# A helical minibinder against a sand fly MD-2-related protein

The target, an MD-2-related lipid-recognition domain-containing protein from Phlebotominae: MFRYILVGLLAAGISADLMDGITPCPNNVPLPLDVYVYGCDSLPCWVHNGDIVYFEMDFRVERFTQTLKPGVSLILGPLQIPFEIPPEDQDACGGLIGIVRCPLYQDDIARYGLGMKVEAPVSGVTVNLEFWLEDDWGQRVVCYRREQRIDQPRAIGEK

The starting binder: GIEEAERFLAEQQRKVAAADDLETLQALERDIDAFVQRMLRVDRELAGSGESPEDKHRRQQLIPEGKILRLKAIKKIKKAAAALAQ

Here is the predicted structure of the unmutated complex.
């Protein structure tokens, strides 16, 4: 839920909570402060193959971070299927919204946005989607998991 | 209408692809964001209107498409700004 308020409010009563059902990744990688997925008010989010998915997240870095690279995996039982991110999105510093730009310094907060067409090799299932950002040393600076329903492509309708 | 919105976004896509100067890219980013905000208002106004599922999907997809285009403009803005700092 988006808040206005702000304003002079402080954020009293405003919460930068994660959606219910956002879960941590292994190895104590920090969770984002907030995750927004367009068109999804509650998990699992629902898309059809061929739809466009867009999300944003706020995250804090724990240390100096010179570059950022995104990663996505779809987890289905024991399988972890990497999702290939297009070359133009591989520099996640380019996806930082607003005036914040790499390098990021300890305790900086940034907002990251990413959108892409869903082209998953599975349909009709709910997977656990894992998303992360890696720094210039290959260390994950932020990571989360969430359930994602992926249905078959929509039938092409007439106008 | 939805056709007009689709044409507007397609034109912005061409402009973002062609532009390399900071001032033009910053204006495009603002215009695309304004388009996204307008489409979000339209989506709220049409909630419960009885729109066909196909028309609703077609209209709603313009929002994430616009957000993606805005991100592309932001990336080009950062690239152009870095070049000027040299």
């Amino acid at each position: 839920m988006f808040r206005y308020i702000l304003v002079g409010l402080l954020a009293a009563g405003i919460s930068a909570d994660l959606m219910d059902g956002i879960t941590p990744c292994p190895n104590n990688v920090p969770l984002p402060l907030d995750v927004y997925v367009y068109g999804c008010d509650s998990l699992p989010c629902w898309v059809h193959n061929g739809d466009i998915v867009y999300f944003e997240m706020d995250f804090r870095v724990e240390r100096f971070t010179q570059t950022l690279k995104p990663g996505v995996s779809l987890i289905l039982g024991p399988l972890q299927i990497p999702f290939e991110i297009p070359p133009e999105d591989q520099d996640a510093c380019g996806g930082l919204i607003g005036i914040v730009r790499c390098p990021l310094y300890q305790d900086d907060i940034a907002r990251y946005g990413l959108g892409m067409k869903v082209e998953a090799p599975v349909s009709g299932v709910t997977v656990n989607l894992e998303f992360w950002l890696e720094d210039d040393w290959g260390q994950r600076v932020v990571c989360y998991r969430r359930e994602q329903r992926i249905d078959q492509p929509r039938a092409i309708g007439e106008k | 209408g939805i056709e007009e919105a689709e044409r507007f976004l397609a034109e912005q896509q061409r402009k973002v692809a062609a532009a390399d100067d900071l001032e033009t890219l910053q204006a495009l980013e603002r215009d695309i964001d304004a388009f996204v905000q307008r489409m979000l208002r339209v989506d709220r106004e049409l909630a419960g209107s009885g729109e066909s599922p196909e028309d609703k999907h077609r209209r709603q997809q313009l929002i994430p498409e616009g957000k993606i285009l805005r991100l592309k403009a932001i990336k080009k803005i950062k690239k152009a700004a870095a070049a000027l700092a040299q």

The binder's third helix lies across target strand residues Ile52, Tyr54 and Gly113 to Gly115. Around them are loop residues Tyr38, Ile97, Arg101 and Arg154, and short helical stretches bearing Glu88, Asp89, Gly94 and Gly95. All structures and binding effects here are predicted from computer models, not measured. Each step changes the working design, the best binder so far.

Step 1. Gln60Thr with Glu65Pro comes out far behind the starting binder in the prediction. Position 60 still grazes target Tyr38 and position 65 still rests on target Ile52, but binder Gln61 loses its hydrogen bond to the Ile52 backbone. Proline cannot donate a helical hydrogen bond and may distort the third helix, although the two changes are not separated.

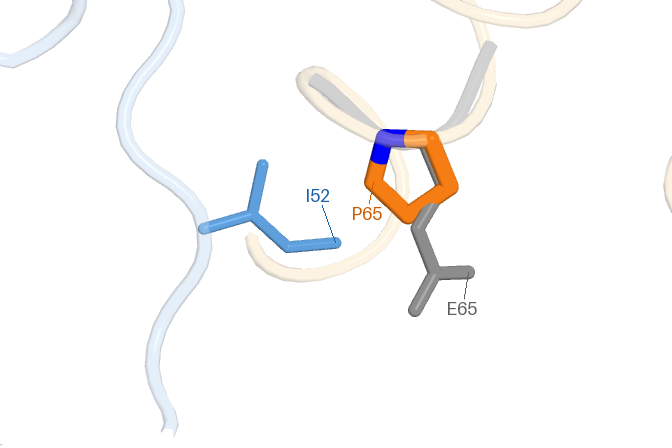
Glu65Pro beside target Ile52, with the old side chain gray, the new one orange and target residues blue. These views use one predicted model apiece and draw its polar contacts as dashes; the text counts only contacts that most of the models share.

Step 2. Leu40Ile and Leu71Glu together fall far behind in the prediction. The model finds no reliable placement for this binder. Leu40, in the second helix, only brushed target Tyr38, whereas Leu71 lay against target Tyr54, Ile97, Gly113 and Leu114. Burying a carboxylate on that largely nonpolar patch is the likelier cost.

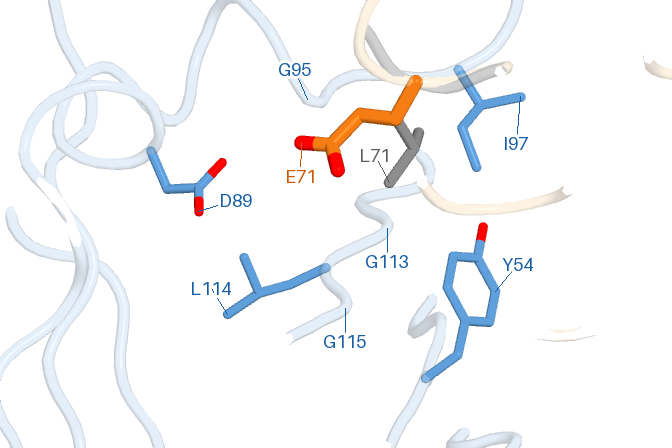
Leu71Glu, overlaid on the earlier pose, among target Tyr54, Ile97, Gly113 and Leu114.

Step 3. With Lys75Gln and Ala81Glu, the binder comes out ahead in the prediction. Gln75 keeps the contact with target Gly94 but gives up lysine's hydrogen bond to the Glu88 backbone. Glu81 forms a salt bridge with target Arg101, where alanine made no lasting contact. Either change could account for the gain, and both enter the working design.

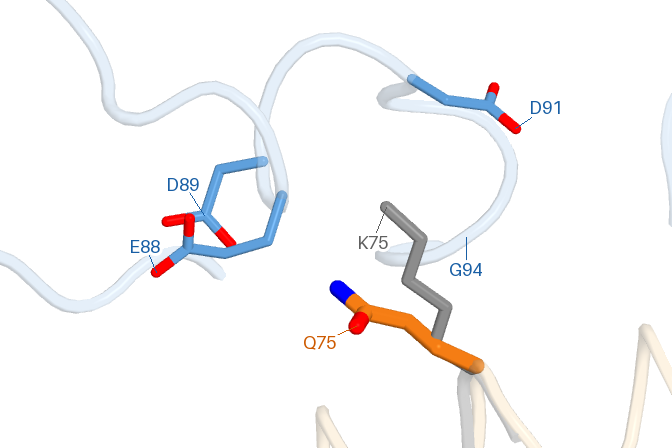
Lys75Gln near target Glu88, Asp89 and Gly94.

Step 4. The prediction puts Leu71Ile with Ile77Phe behind the working design. Of leucine's target partners, Tyr54, Ile97, Gly113 and Leu114, isoleucine retains only Ile97, while Phe77 gains just a glancing contact with target Arg101. Branching nearer the backbone probably fits the patch under position 71 less well, so hydrophobicity alone may not suffice.

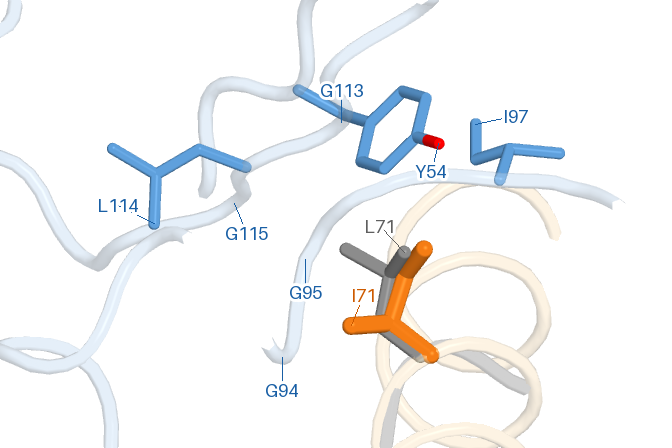
Leu71Ile with target Tyr54, Ile97, Gly113 and Leu114.

Step 5. Leu40Ile, by itself, comes out ahead in the prediction. Like leucine, isoleucine hardly reaches target Tyr38, but the third helix gains contacts: Gln61 again bonds to the target's Ile52 backbone, Pro64 meets target Gly39, and Lys67 leans on Tyr38. The benefit seems indirect, perhaps through packing between the binder's helices. Ile40 is kept, and the result points to Glu71 as the liability in step 2.

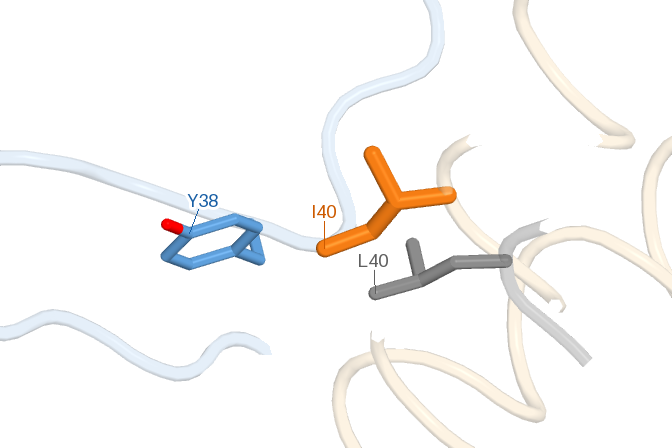
Leu40Ile next to target Tyr38.

Step 6. Lys78Thr leaves the binder behind in the prediction. Lysine donated hydrogen bonds to the backbone of target Cys93 and Leu96, despite lying near the positive Arg101. Threonine removes that repulsion and bonds to Arg101 instead, but loses the backbone bonds. The long lysine's reach to those carbonyls appears to outweigh its awkward charge.

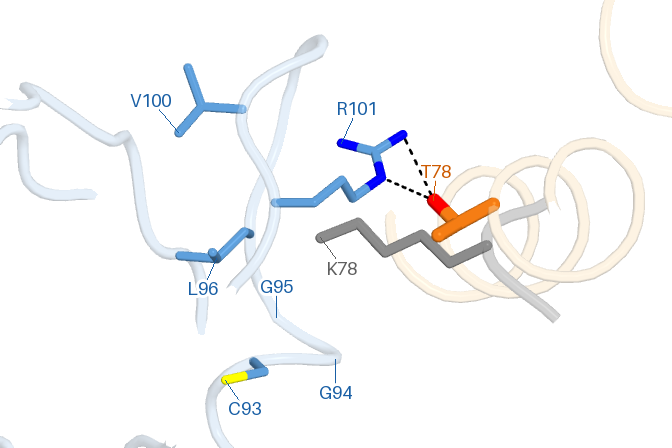
Lys78Thr with target Cys93, Leu96 and Arg101.

Step 7. Arg70His comes out far behind in the prediction. Arginine only skimmed target Glu56 and Ile97, and histidine holds no contact. Losing a positive charge near Glu56 may matter, but the contacts do not explain so large an effect.

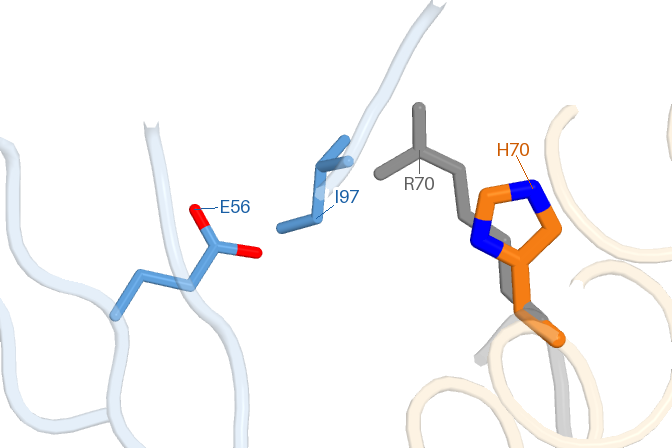
Arg70His near target Glu56 and Ile97.

Step 8. Combining Ile68Tyr with Glu81Gln puts the binder far behind in the prediction. Tyr68 keeps isoleucine's contact with target Gly115 and adds a hydrogen bond to target Asp89, while the salt bridge from position 81 to target Arg101 becomes a hydrogen bond. The binder shifts, and its Pro64, Leu71 and Ile74 lose contact with target Gly39, Gly95 and Ile97, respectively. The large ring may be prying the helix out of place.

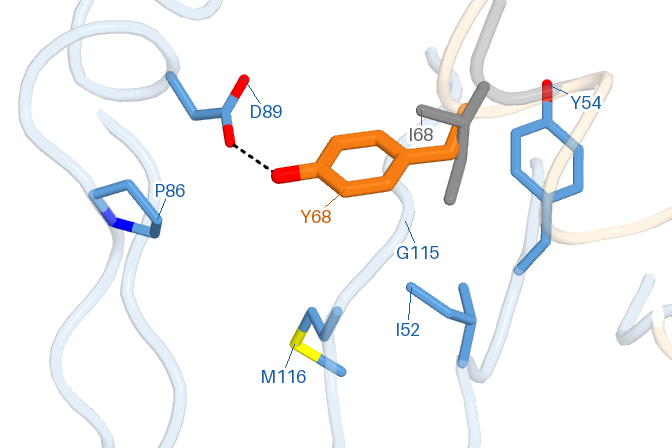
Ile68Tyr among target Ile52, Tyr54, Asp89 and Gly115.

Step 9. Lys67Gln paired with Arg70Ala ends far behind in the prediction. Lys67 lay along target Tyr38 and Tyr54 and formed a salt bridge with target Glu56; glutamine keeps only Tyr54. Ala70 loses arginine's light contacts, and the binder moves on the site. As in step 7, positive charge is withdrawn near Glu56, a plausible common cause.

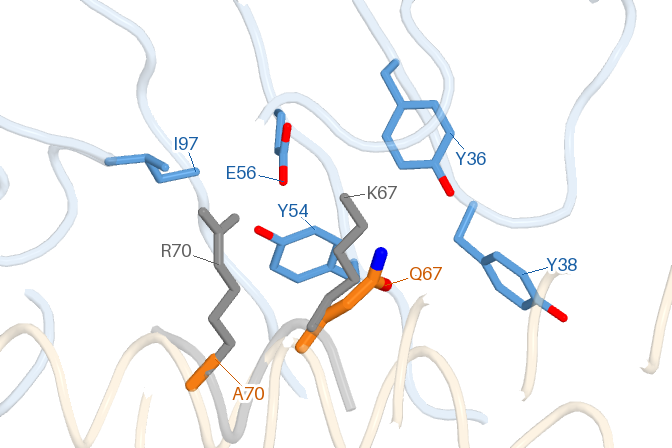
Lys67Gln and Arg70Ala with target Tyr38, Tyr54, Glu56 and Ile97.

Step 10. Glu54Gln with Glu81Gln comes out about level in the prediction, so the working design stands. Binder position 54 loosens its contact with target Glu158, and Gln81 again trades the salt bridge with target Arg101 for a hydrogen bond. That bridge looks dispensable, which makes Tyr68 the more likely cause of the loss in step 8.

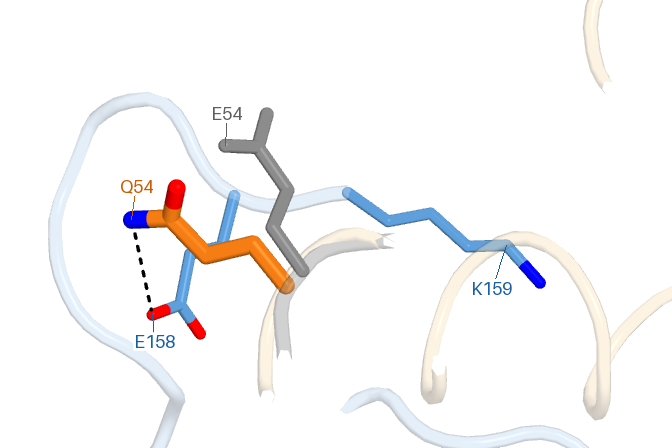
Glu54Gln beside target Glu158 and Lys159.

Step 11. For Glu54Ser with Glu81Lys, the prediction is again roughly even, and neither is adopted. Ser54 bonds to the backbone of target Glu158 and touches Lys159, while Lys81 sets a positive charge beside target Arg101. The effects could cancel, but with step 10 they suggest two tolerant positions, and hint that Gln75 mattered more than Glu81 in step 3.

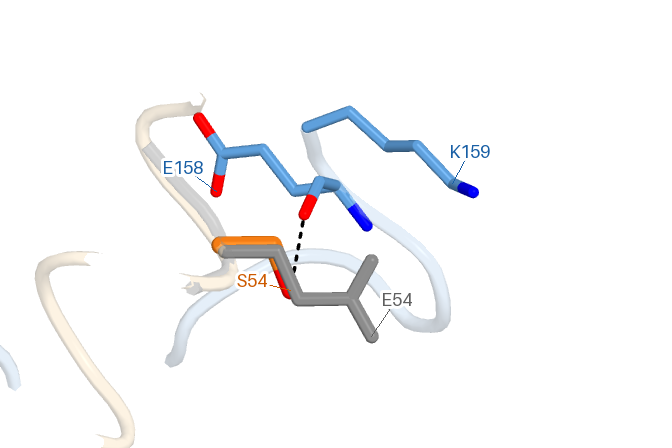
Glu54Ser beside target Glu158 and Lys159.

Step 12. Leu71Tyr drops the binder far behind in the prediction. In the working design, leucine sits against target Gly95 and Gly113; with tyrosine, no dependable binding position emerges. Glycines let a side chain approach the target backbone closely, and that snug fit probably leaves no room for an aromatic ring.

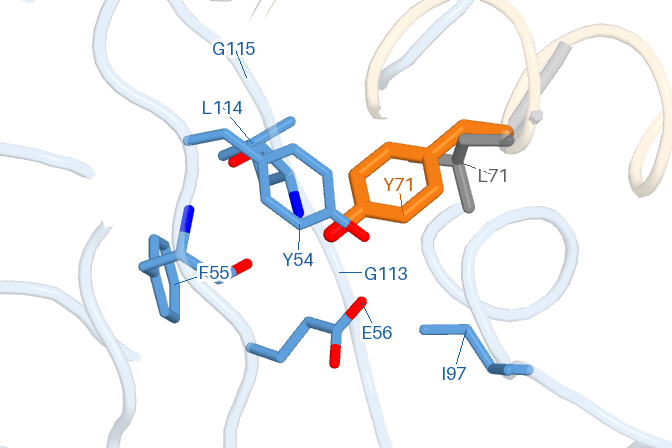
Leu71Tyr, overlaid on the earlier pose, with target Tyr54, Ile97 and Gly113.

Step 13. Ile63Val comes out behind in the prediction. Valine still touches target Tyr38, but binder Lys67 loses its own contact with that ring, and Pro64 parts from target Gly39. Isoleucine's extra carbon seems to help seat this stretch of helix against the loop.

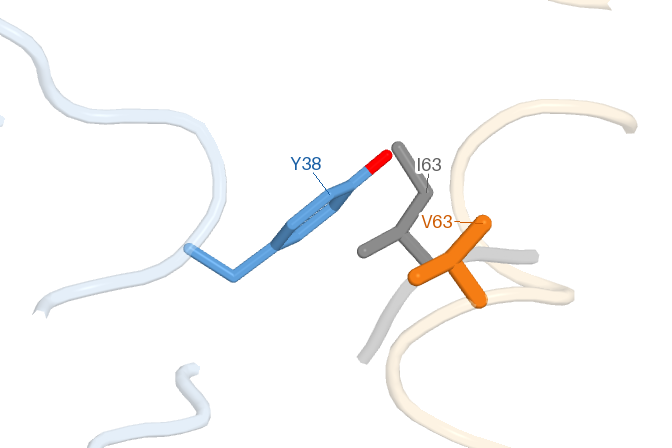
Ile63Val against target Tyr38.

Step 14. Gln13Glu and Ile68Ser together come out ahead in the prediction. Position 13, in the first helix, stays clear of the target. Ser68 only grazes target Ile52, Tyr54 and Gly115, whereas isoleucine pressed on Gly115. Elsewhere some packing is lost, but binder Lys56 gains a salt bridge with target Asp41, and His57 bonds to the target's Trp46 backbone. A small residue at 68 may let the helix settle, consistent with step 8, though Glu13 could also contribute. Both are carried forward.

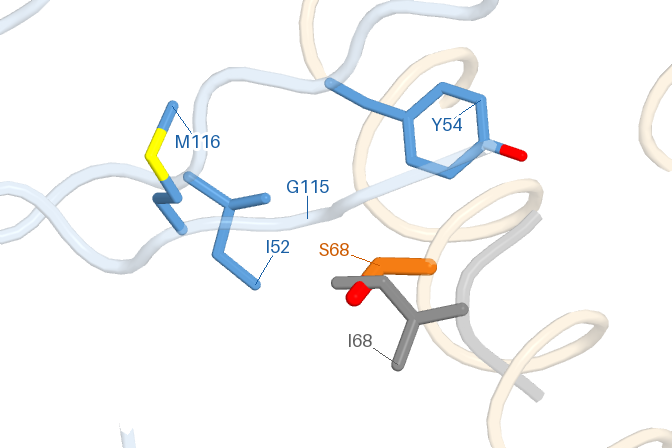
Ile68Ser with target Ile52, Tyr54 and Gly115.

Step 15. His57Arg with Pro64Ala lands far behind in the prediction. Histidine lay against target Trp46 and bonded to its backbone and to target Arg154; arginine loses these contacts and brings like charge toward Arg154. Proline fitted against target Tyr38, Gly39 and Tyr54, while alanine makes only faint contacts. The salt bridge to target Asp41 also disappears. Either change could be costly.

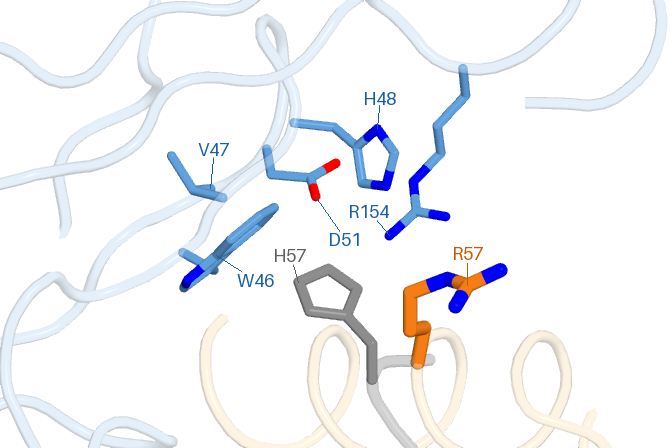
His57Arg near target Trp46, Asp51 and Arg154.

Step 16. The prediction places His57Phe with Gln61Thr far behind. Phenylalanine rests on target Arg154 but cannot make histidine's hydrogen bonds. Threonine loses glutamine's contact with target Asp51 and its bond to the Ile52 backbone, probably for lack of reach. The binder shifts, suggesting that these polar contacts jointly hold this end of the helix in register.

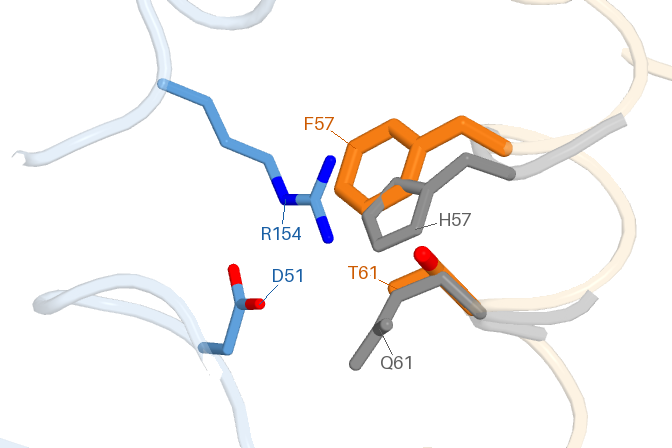
His57Phe and Gln61Thr with target Asp51 and Arg154, the old binder overlaid on the new pose.

Step 17. Gln60Arg with Gln75Arg comes out far behind in the prediction. Gln75 already bonded to target Asp89 and the Glu88 backbone; Arg75 forms a salt bridge with Asp89 and adds a bond to the Asp91 backbone. Arg60, however, loses glutamine's contact with target Gly39 and its bond to Asp41, and binder Lys56 and His57 lose their bonds to target Asp41 and Trp46. Those losses may outweigh the additions, although Arg75 could itself be unfavorable.

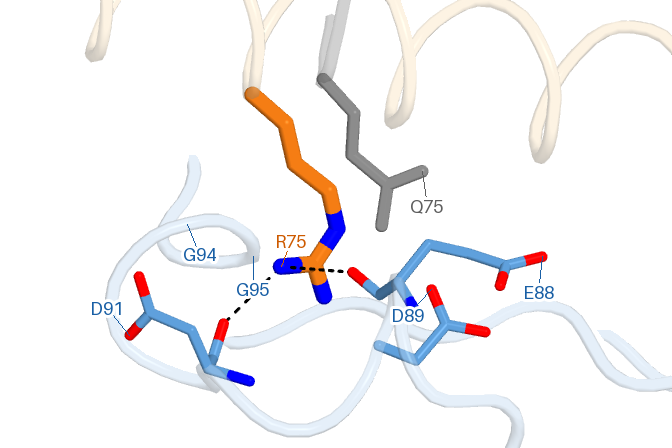
Gln75Arg with target Glu88, Asp89, Asp91 and Gly94.

The best design is that of step 14, carrying Gln13Glu, Leu40Ile, Ile68Ser, Lys75Gln and Ala81Glu. It comes out far ahead of the start in the prediction, with a confidently modelled interface.

Its sequence: GIEEAERFLAEQERKVAAADDLETLQALERDIDAFVQRMIRVDRELAGSGESPEDKHRRQQLIPEGKSLRLKAIQKIKKAEAALAQ

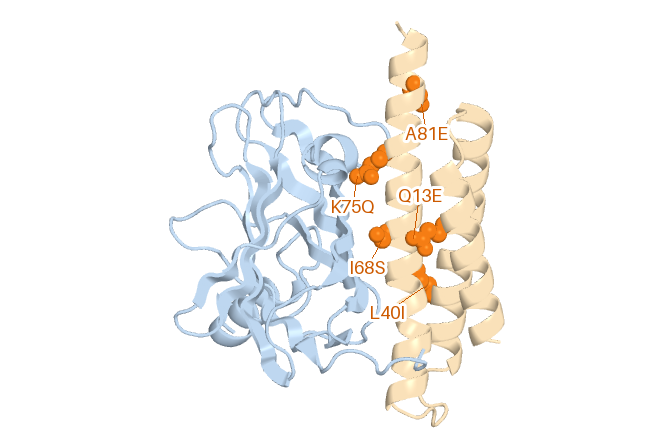
The final complex, with the target pale blue, the binder pale orange and side chains that differ from the start as orange spheres.

The predictions favor a helix seated closely on this target. At its center they favor Leu71 against target Tyr54 and the glycine-rich surface, with a small residue at binder position 68. Binder Ile63, Pro64 and Lys67 cover target Tyr38, apparently helped by Ile40, while Lys67 and Arg70 supply positive charge near target Glu56. At one end, binder Lys56, His57, Gln60 and Gln61 make polar contacts with target Asp41, Trp46, Ile52 and Arg154. At the other, Gln75 and the long Lys78 reach the target backbone at Glu88, Cys93 and Leu96. Binder positions 54 and 81 appear tolerant.

The predictions disfavor shortening residue 63 or 78, replacing Arg70, and placing an aromatic ring at 71. Paired changes also caution against charge or early branching at 71, bulk at 68, proline at 65, and disturbing the polar contacts of 57, 60 and 61.